# Designing a minibinder for a DinB family protein

The target is a DinB family protein from Planctomycetota: MNRALIDALVRAWDDQRGYAHRLVADLSDADMLAQPVRGVVMNHPAWILSHLTAYATVFSAILREEPVQDPADHPHGRNSRPLDDPGAYLPKDELVATFTASYDEVAELMRTVDPAIFDRDAPLERWRERFPRIADVAVQLTVKHMATHLGQLSAWRRAGGRPPV

The starting minibinder is: SSSSSDGGYEIFEIEFEDDDGQPYIQVIINIKDPELKDEVLKMAEEKVEEIREKYKVKEVTREVGENEKGWFVVVIEFVIE

All structures and binding outcomes here are predicted rather than measured.

## Round 1

Problem: How does the binder fare with tyrosine in place of both Gly21 and Gly65, and alanine in place of Glu63?

Solution: Predicted affinity is far lower, so the starting design remains the current lead. Originally, Gly21 makes a backbone hydrogen bond to target Arg130, Glu63 rests on target Val40, and Gly65 grazes the same loop. The variant cannot be placed reliably, perhaps because tyrosine crowds a glycine's space.

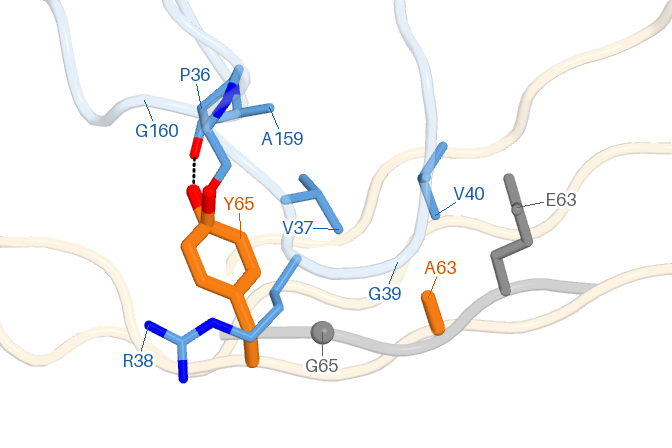
Tyrosine replacing Gly65 and alanine replacing Glu63 near target Val37, Arg38 and Val40, with old side chains gray, new ones orange and target residues blue. Throughout, dashed lines are the polar contacts of just the one model drawn; some don't hold up in repeat predictions, and the text doesn't count them.

## Round 2

Problem: What follows from lysine in place of Glu17, alanine in place of Asp19 and phenylalanine in place of Asn67?

Solution: The calculation strongly disfavors them and finds no dependable binding mode. In the current lead, loop residue Asp19 hydrogen-bonds to target His51, Tyr55, His145 and His149. Alanine's methyl group cannot serve this polar cluster, though the other mutations may also hurt.

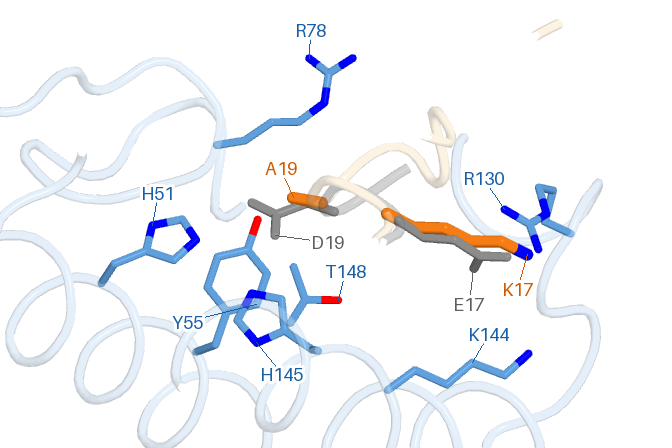
Alanine replacing Asp19 and lysine replacing Glu17, overlaid on the earlier pose near target His51, Lys144 and His145.

## Round 3

Problem: What about phenylalanine in place of Glu10 and leucine in place of Glu17, both on strand 2?

Solution: Predicted affinity is lower. Position 10 trades a salt bridge with target Arg158 for packing, while position 17 loses its backbone hydrogen bond to target Thr148 and leans on target Lys144. Acids may suit these basic neighbors better.

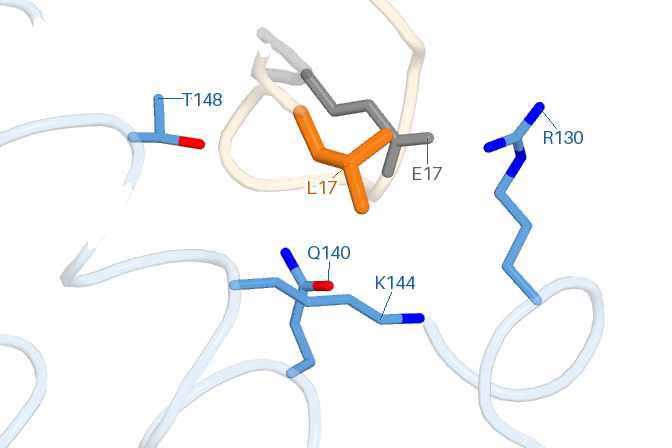
Leucine replacing Glu17 near target Lys144 and Thr148.

## Round 4

Problem: What do arginine in place of Gln22 and tyrosine in place of Asn67 do?

Solution: The variant is expected to be a weaker binder. Position 67 switches its hydrogen bond from the backbone of target Ala159 to that of Gly160, and binder Lys69 loses target Gly161. The larger ring may unsettle this fit.

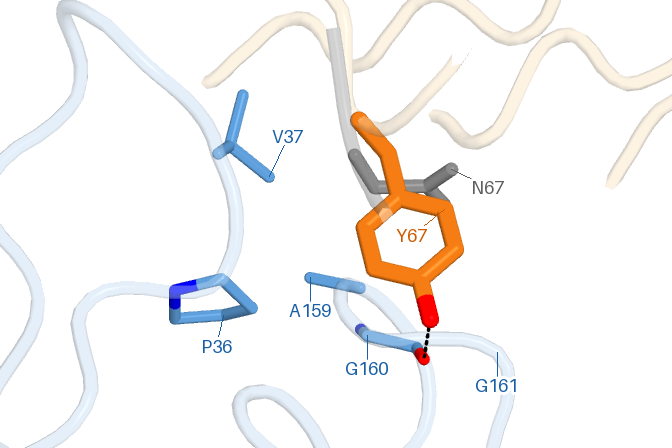
Tyrosine replacing Asn67 near target Pro36 and Gly160.

## Round 5

Problem: What happens with methionine in place of Phe12, valine in place of Ile14 and aspartate in place of Glu17?

Solution: Predicted affinity is about level, and the current lead stands. Met12 still lies against target Arg158, Val14 loses target Ala155, and Asp17 gains a salt bridge with target Lys144. Gains and losses may cancel.

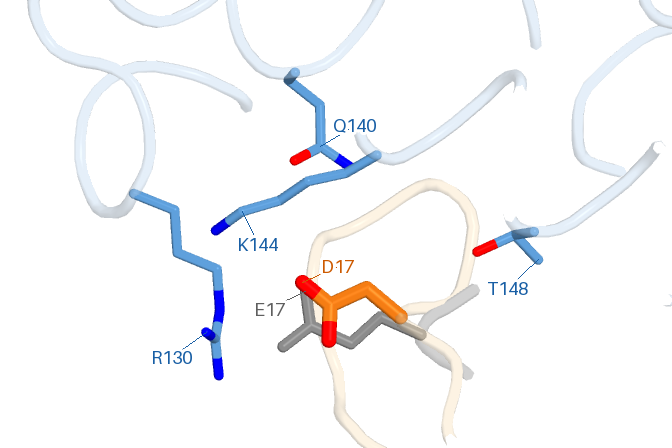
Aspartate replacing Glu17 near target Lys144 and Thr148.

## Round 6

Problem: What comes of aspartate in place of Ser2, glutamate in place of Asp38 and alanine in place of Lys69?

Solution: The calculation disfavors the set. Of these residues, only Lys69 steadily touches the target, packing against Gly161 and hydrogen-bonding to its backbone. Alanine does neither, which is the likeliest cause.

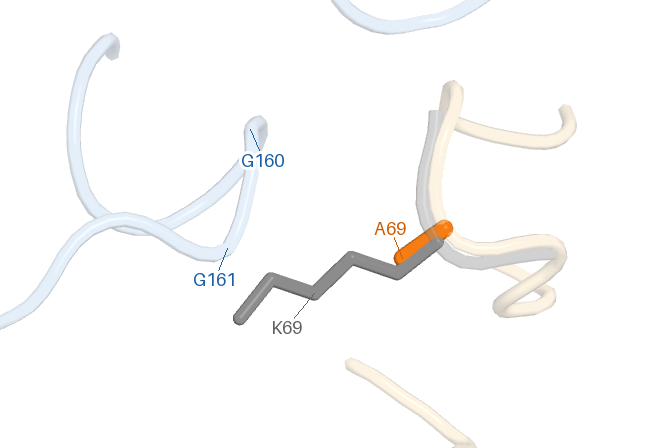
Alanine replacing Lys69 near target Gly160 and Gly161.

## Round 7

Problem: How about isoleucine in place of Asn30, tyrosine in place of Gly65 and valine in place of Glu66?

Solution: A much weaker binder is expected, with no trustworthy modelled complex. Isoleucine cannot reproduce Asn30's hydrogen bond to the backbone of target Arg158. The other mutations may disturb the backbone pairing between position 66 and target Arg38.

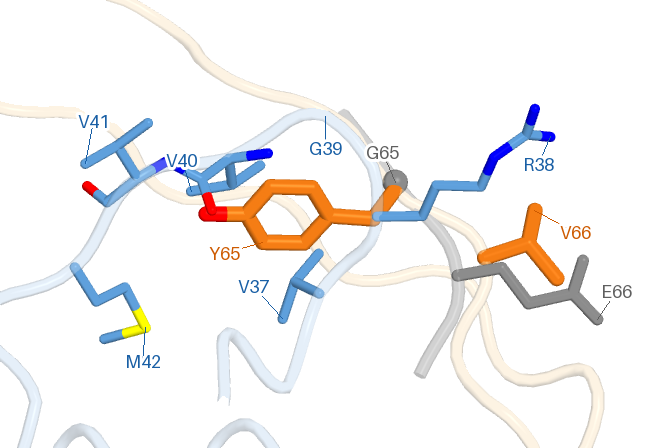
Tyrosine replacing Gly65 and valine replacing Glu66, overlaid on the earlier pose near target Arg38 and Val40.

## Round 8

Problem: What results from methionine in place of Glu10, valine in place of Phe12 and phenylalanine in place of Trp71?

Solution: Predicted affinity is far lower, and the binder's placement becomes uncertain. The mutations remove both the acid and the ring that meet target Arg158, and shrink the ring against target Gly161. Any of these could contribute.

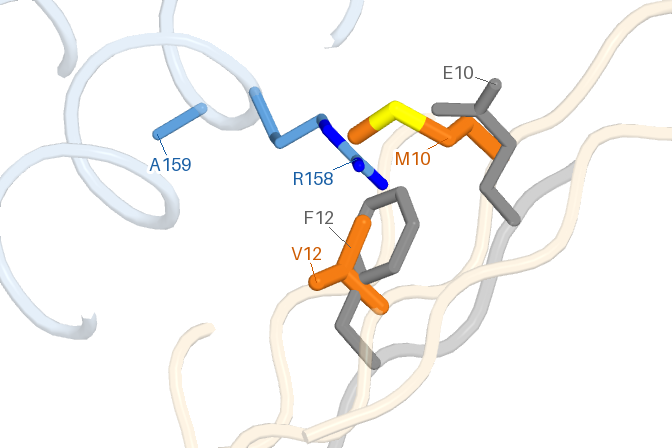
Valine replacing Phe12 and methionine replacing Glu10 near target Arg158 and Ala159.

## Round 9

Problem: What is the effect of leucine in place of Glu10 and alanine in place of Asp20?

Solution: The pair is disfavored by the calculation. Position 10 loses its salt bridge with target Arg158, and position 20 those with target Arg78 and Arg126. Added packing by binder Phe12 and Ile14 apparently cannot compensate.

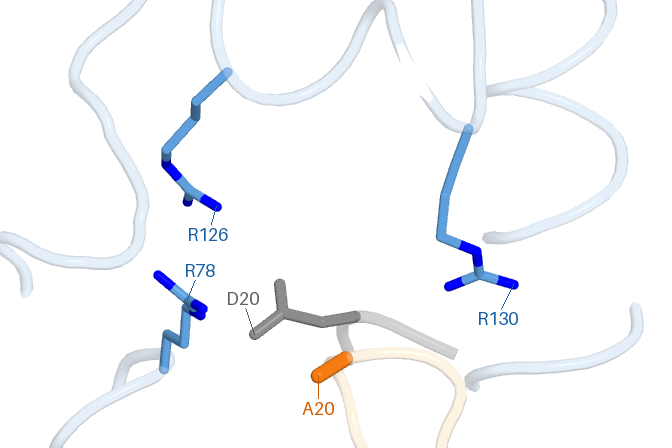
Alanine replacing Asp20 near target Arg78, Arg126 and Arg130.

## Round 10

Problem: How does the design respond to valine in place of Gly65, glycine in place of Asn67 and arginine in place of Val73?

Solution: It is expected to be a far weaker binder, and no reliable complex emerges. Val73 originally nestles against target Val37, where a long, charged chain may fit poorly. Crowding at position 65 or removing Asn67's amide could also matter.

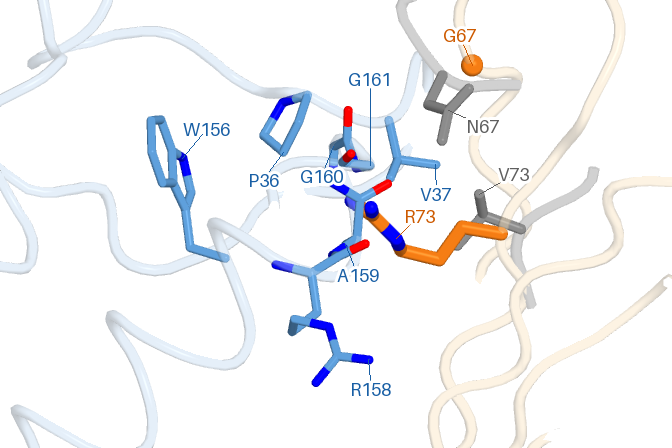
Glycine replacing Asn67 and arginine replacing Val73, overlaid on the earlier pose near target Val37 and Ala159.

## Round 11

Problem: What about tyrosine in place of Ile14, leucine in place of Phe16 and lysine in place of Glu53?

Solution: Predicted affinity is far higher, and this becomes the current lead. Where Ile14 meets only target Ala155, Tyr14 covers Gly151, Ser154 and Ala155 on the target helix and hydrogen-bonds to Ser154. These small residues plausibly leave room for a ring. Leu16 keeps the contact with target Thr148 and Lys53 has no steady partner, so tyrosine is the likeliest contributor, though it is not tested alone.

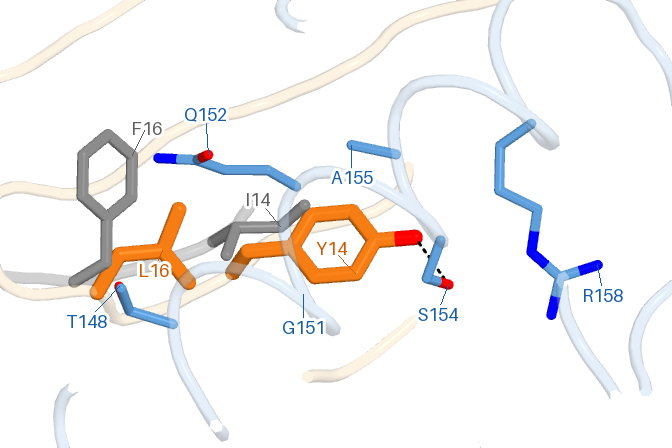
Tyrosine replacing Ile14 and leucine replacing Phe16 near target Thr148, Gly151, Ser154 and Ala155.

## Round 12

Problem: What do lysine in place of Glu63 and alanine in place of Glu68 do?

Solution: The calculation favors them, and both are kept. Position 63 still rests on target Val40 and position 68 only brushes target Pro36, so the contacts do not explain the gain.

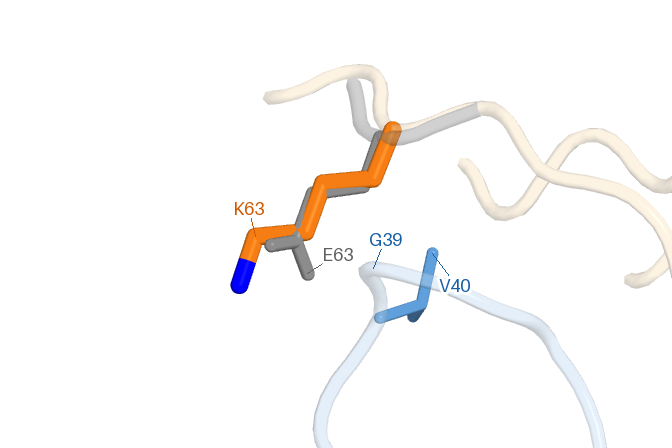
Lysine replacing Glu63 near target Gly39 and Val40.

## Round 13

Problem: What happens with serine in place of Asp6 and threonine in place of Phe78?

Solution: Predicted affinity is essentially unchanged, and neither mutation is kept. Both strand positions lack steady target contact before and after.

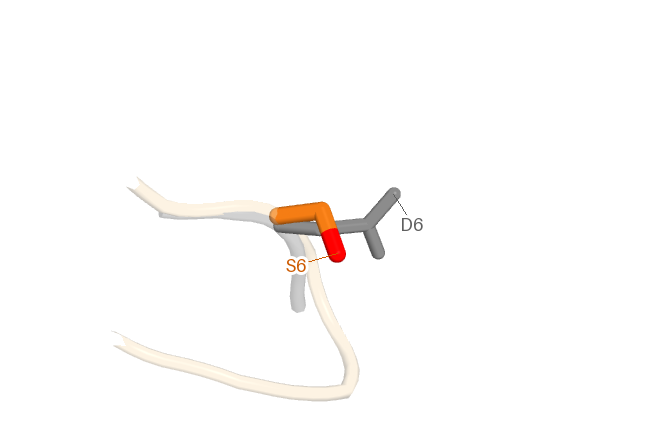
Serine replacing Asp6, with no target residue close enough to draw.

## Round 14

Problem: What follows from valine in place of Ser4, leucine in place of Gln26 and isoleucine in place of Val74?

Solution: A stronger binder is expected, and all three join the current lead. Leu26 only grazes target Ala155, and the others have no steady partner. Elsewhere, binder Tyr14 gains a hydrogen bond to that alanine's backbone and binder Val75 settles against target Val40, suggesting an indirect effect.

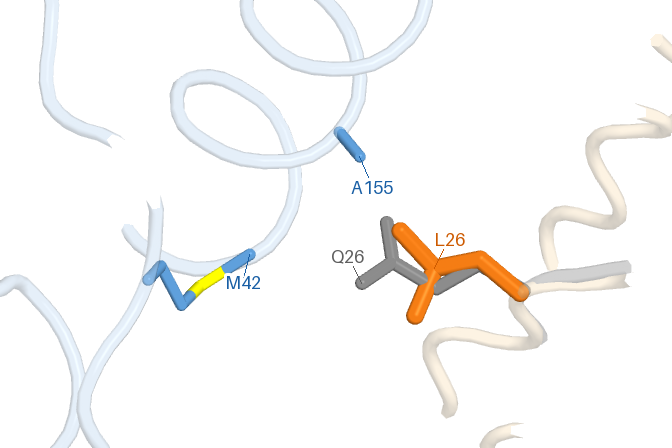
Leucine replacing Gln26 near target Met42 and Ala155.

## Round 15

Problem: How does glutamate in place of both Phe12 and Asp20 fare?

Solution: Predicted affinity is lower, although Glu12 forms a salt bridge with target Arg158 and Glu20 keeps one with target Arg78. Binder Tyr14 loses its hydrogen bond to target Ala155. That loss or the missing ring may outweigh the added charge pairing.

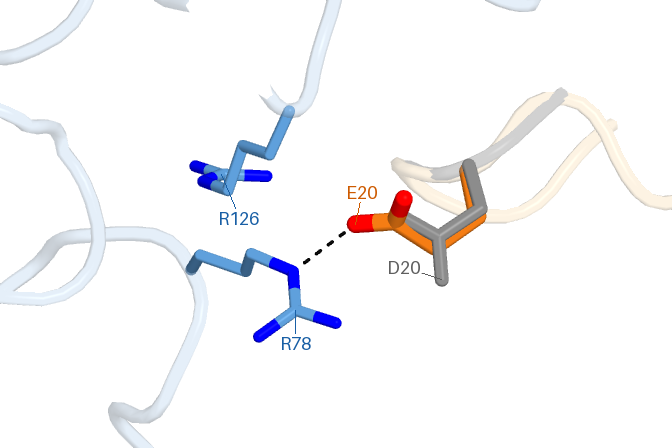
Glutamate replacing Asp20 near target Arg78 and Arg126.

## Round 16

Problem: What comes of methionine in place of Tyr14 and proline in place of Leu16?

Solution: The calculation heavily disfavors them. Met14 touches only target Gly151, giving up the tyrosine's hydrogen bonds and broader packing. Pro16 still meets target Thr148, but lacks an amide hydrogen and may distort the strand.

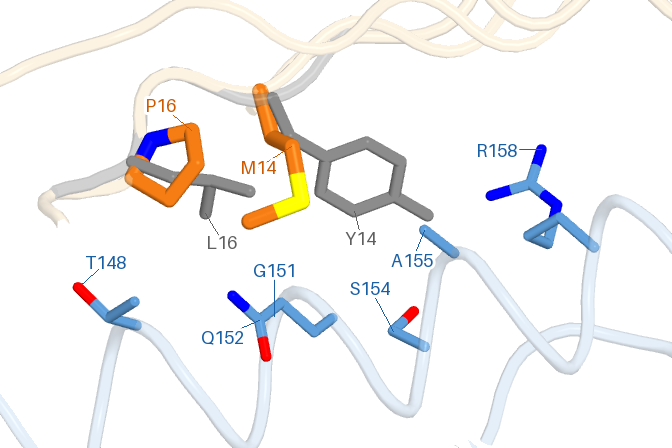
Methionine replacing Tyr14 and proline replacing Leu16 near target Thr148, Gly151 and Ser154.

## Round 17

Problem: What results from valine in place of Tyr14, phenylalanine in place of Leu16 and arginine in place of Leu26?

Solution: This is expected to be a much weaker binder. Val14 reaches only target Gly151, Phe16 lies against target Thr148 and Gln152, and Arg26 merely skims the surface. Losing the tyrosine's ring and hydroxyl is again a plausible cause, though not an isolated one.

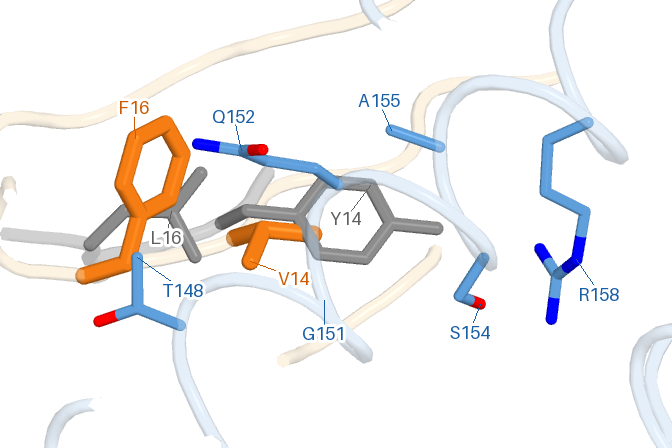
Valine replacing Tyr14 and phenylalanine replacing Leu16 near target Thr148, Gly151 and Gln152.

## What this target wants from a binder

The best design carries the mutations of rounds 11, 12 and 14, with far higher predicted affinity than the start: SSSVSDGGYEIFEYELEDDDGQPYILVIINIKDPELKDEVLKMAEEKVEEIRKKYKVKEVTRKVGENAKGWFVIVIEFVIE

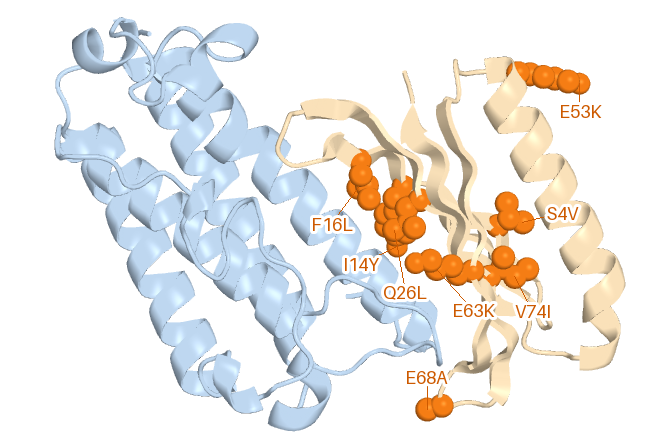
The final complex, with the target pale blue, the binder pale orange and side chains that differ from the start as orange spheres.

The predictions favor a binder strand laid along the target helix, with Tyr14 packing and hydrogen-bonding around target Ser154 and Ala155, Leu16 against target Thr148, and Phe12's ring against target Arg158. In the following binder loop they favor short acids: Asp19 for the target's histidines and Asp20 for its Arg78. Binder Asn30, Asn67 and Lys69 supply polar groups for the target backbone, Glu66 pairs with target Arg38, and Trp71, Val73 and Val75 provide hydrophobic packing against target loops.

The calculation disfavors variants that replace binder Tyr14, enlarge Gly65, put arginine at position 73, remove those polar groups, or make positions 10, 17, 19 or 20 nonpolar. Because every mutation comes with others, each single-position preference remains an inference.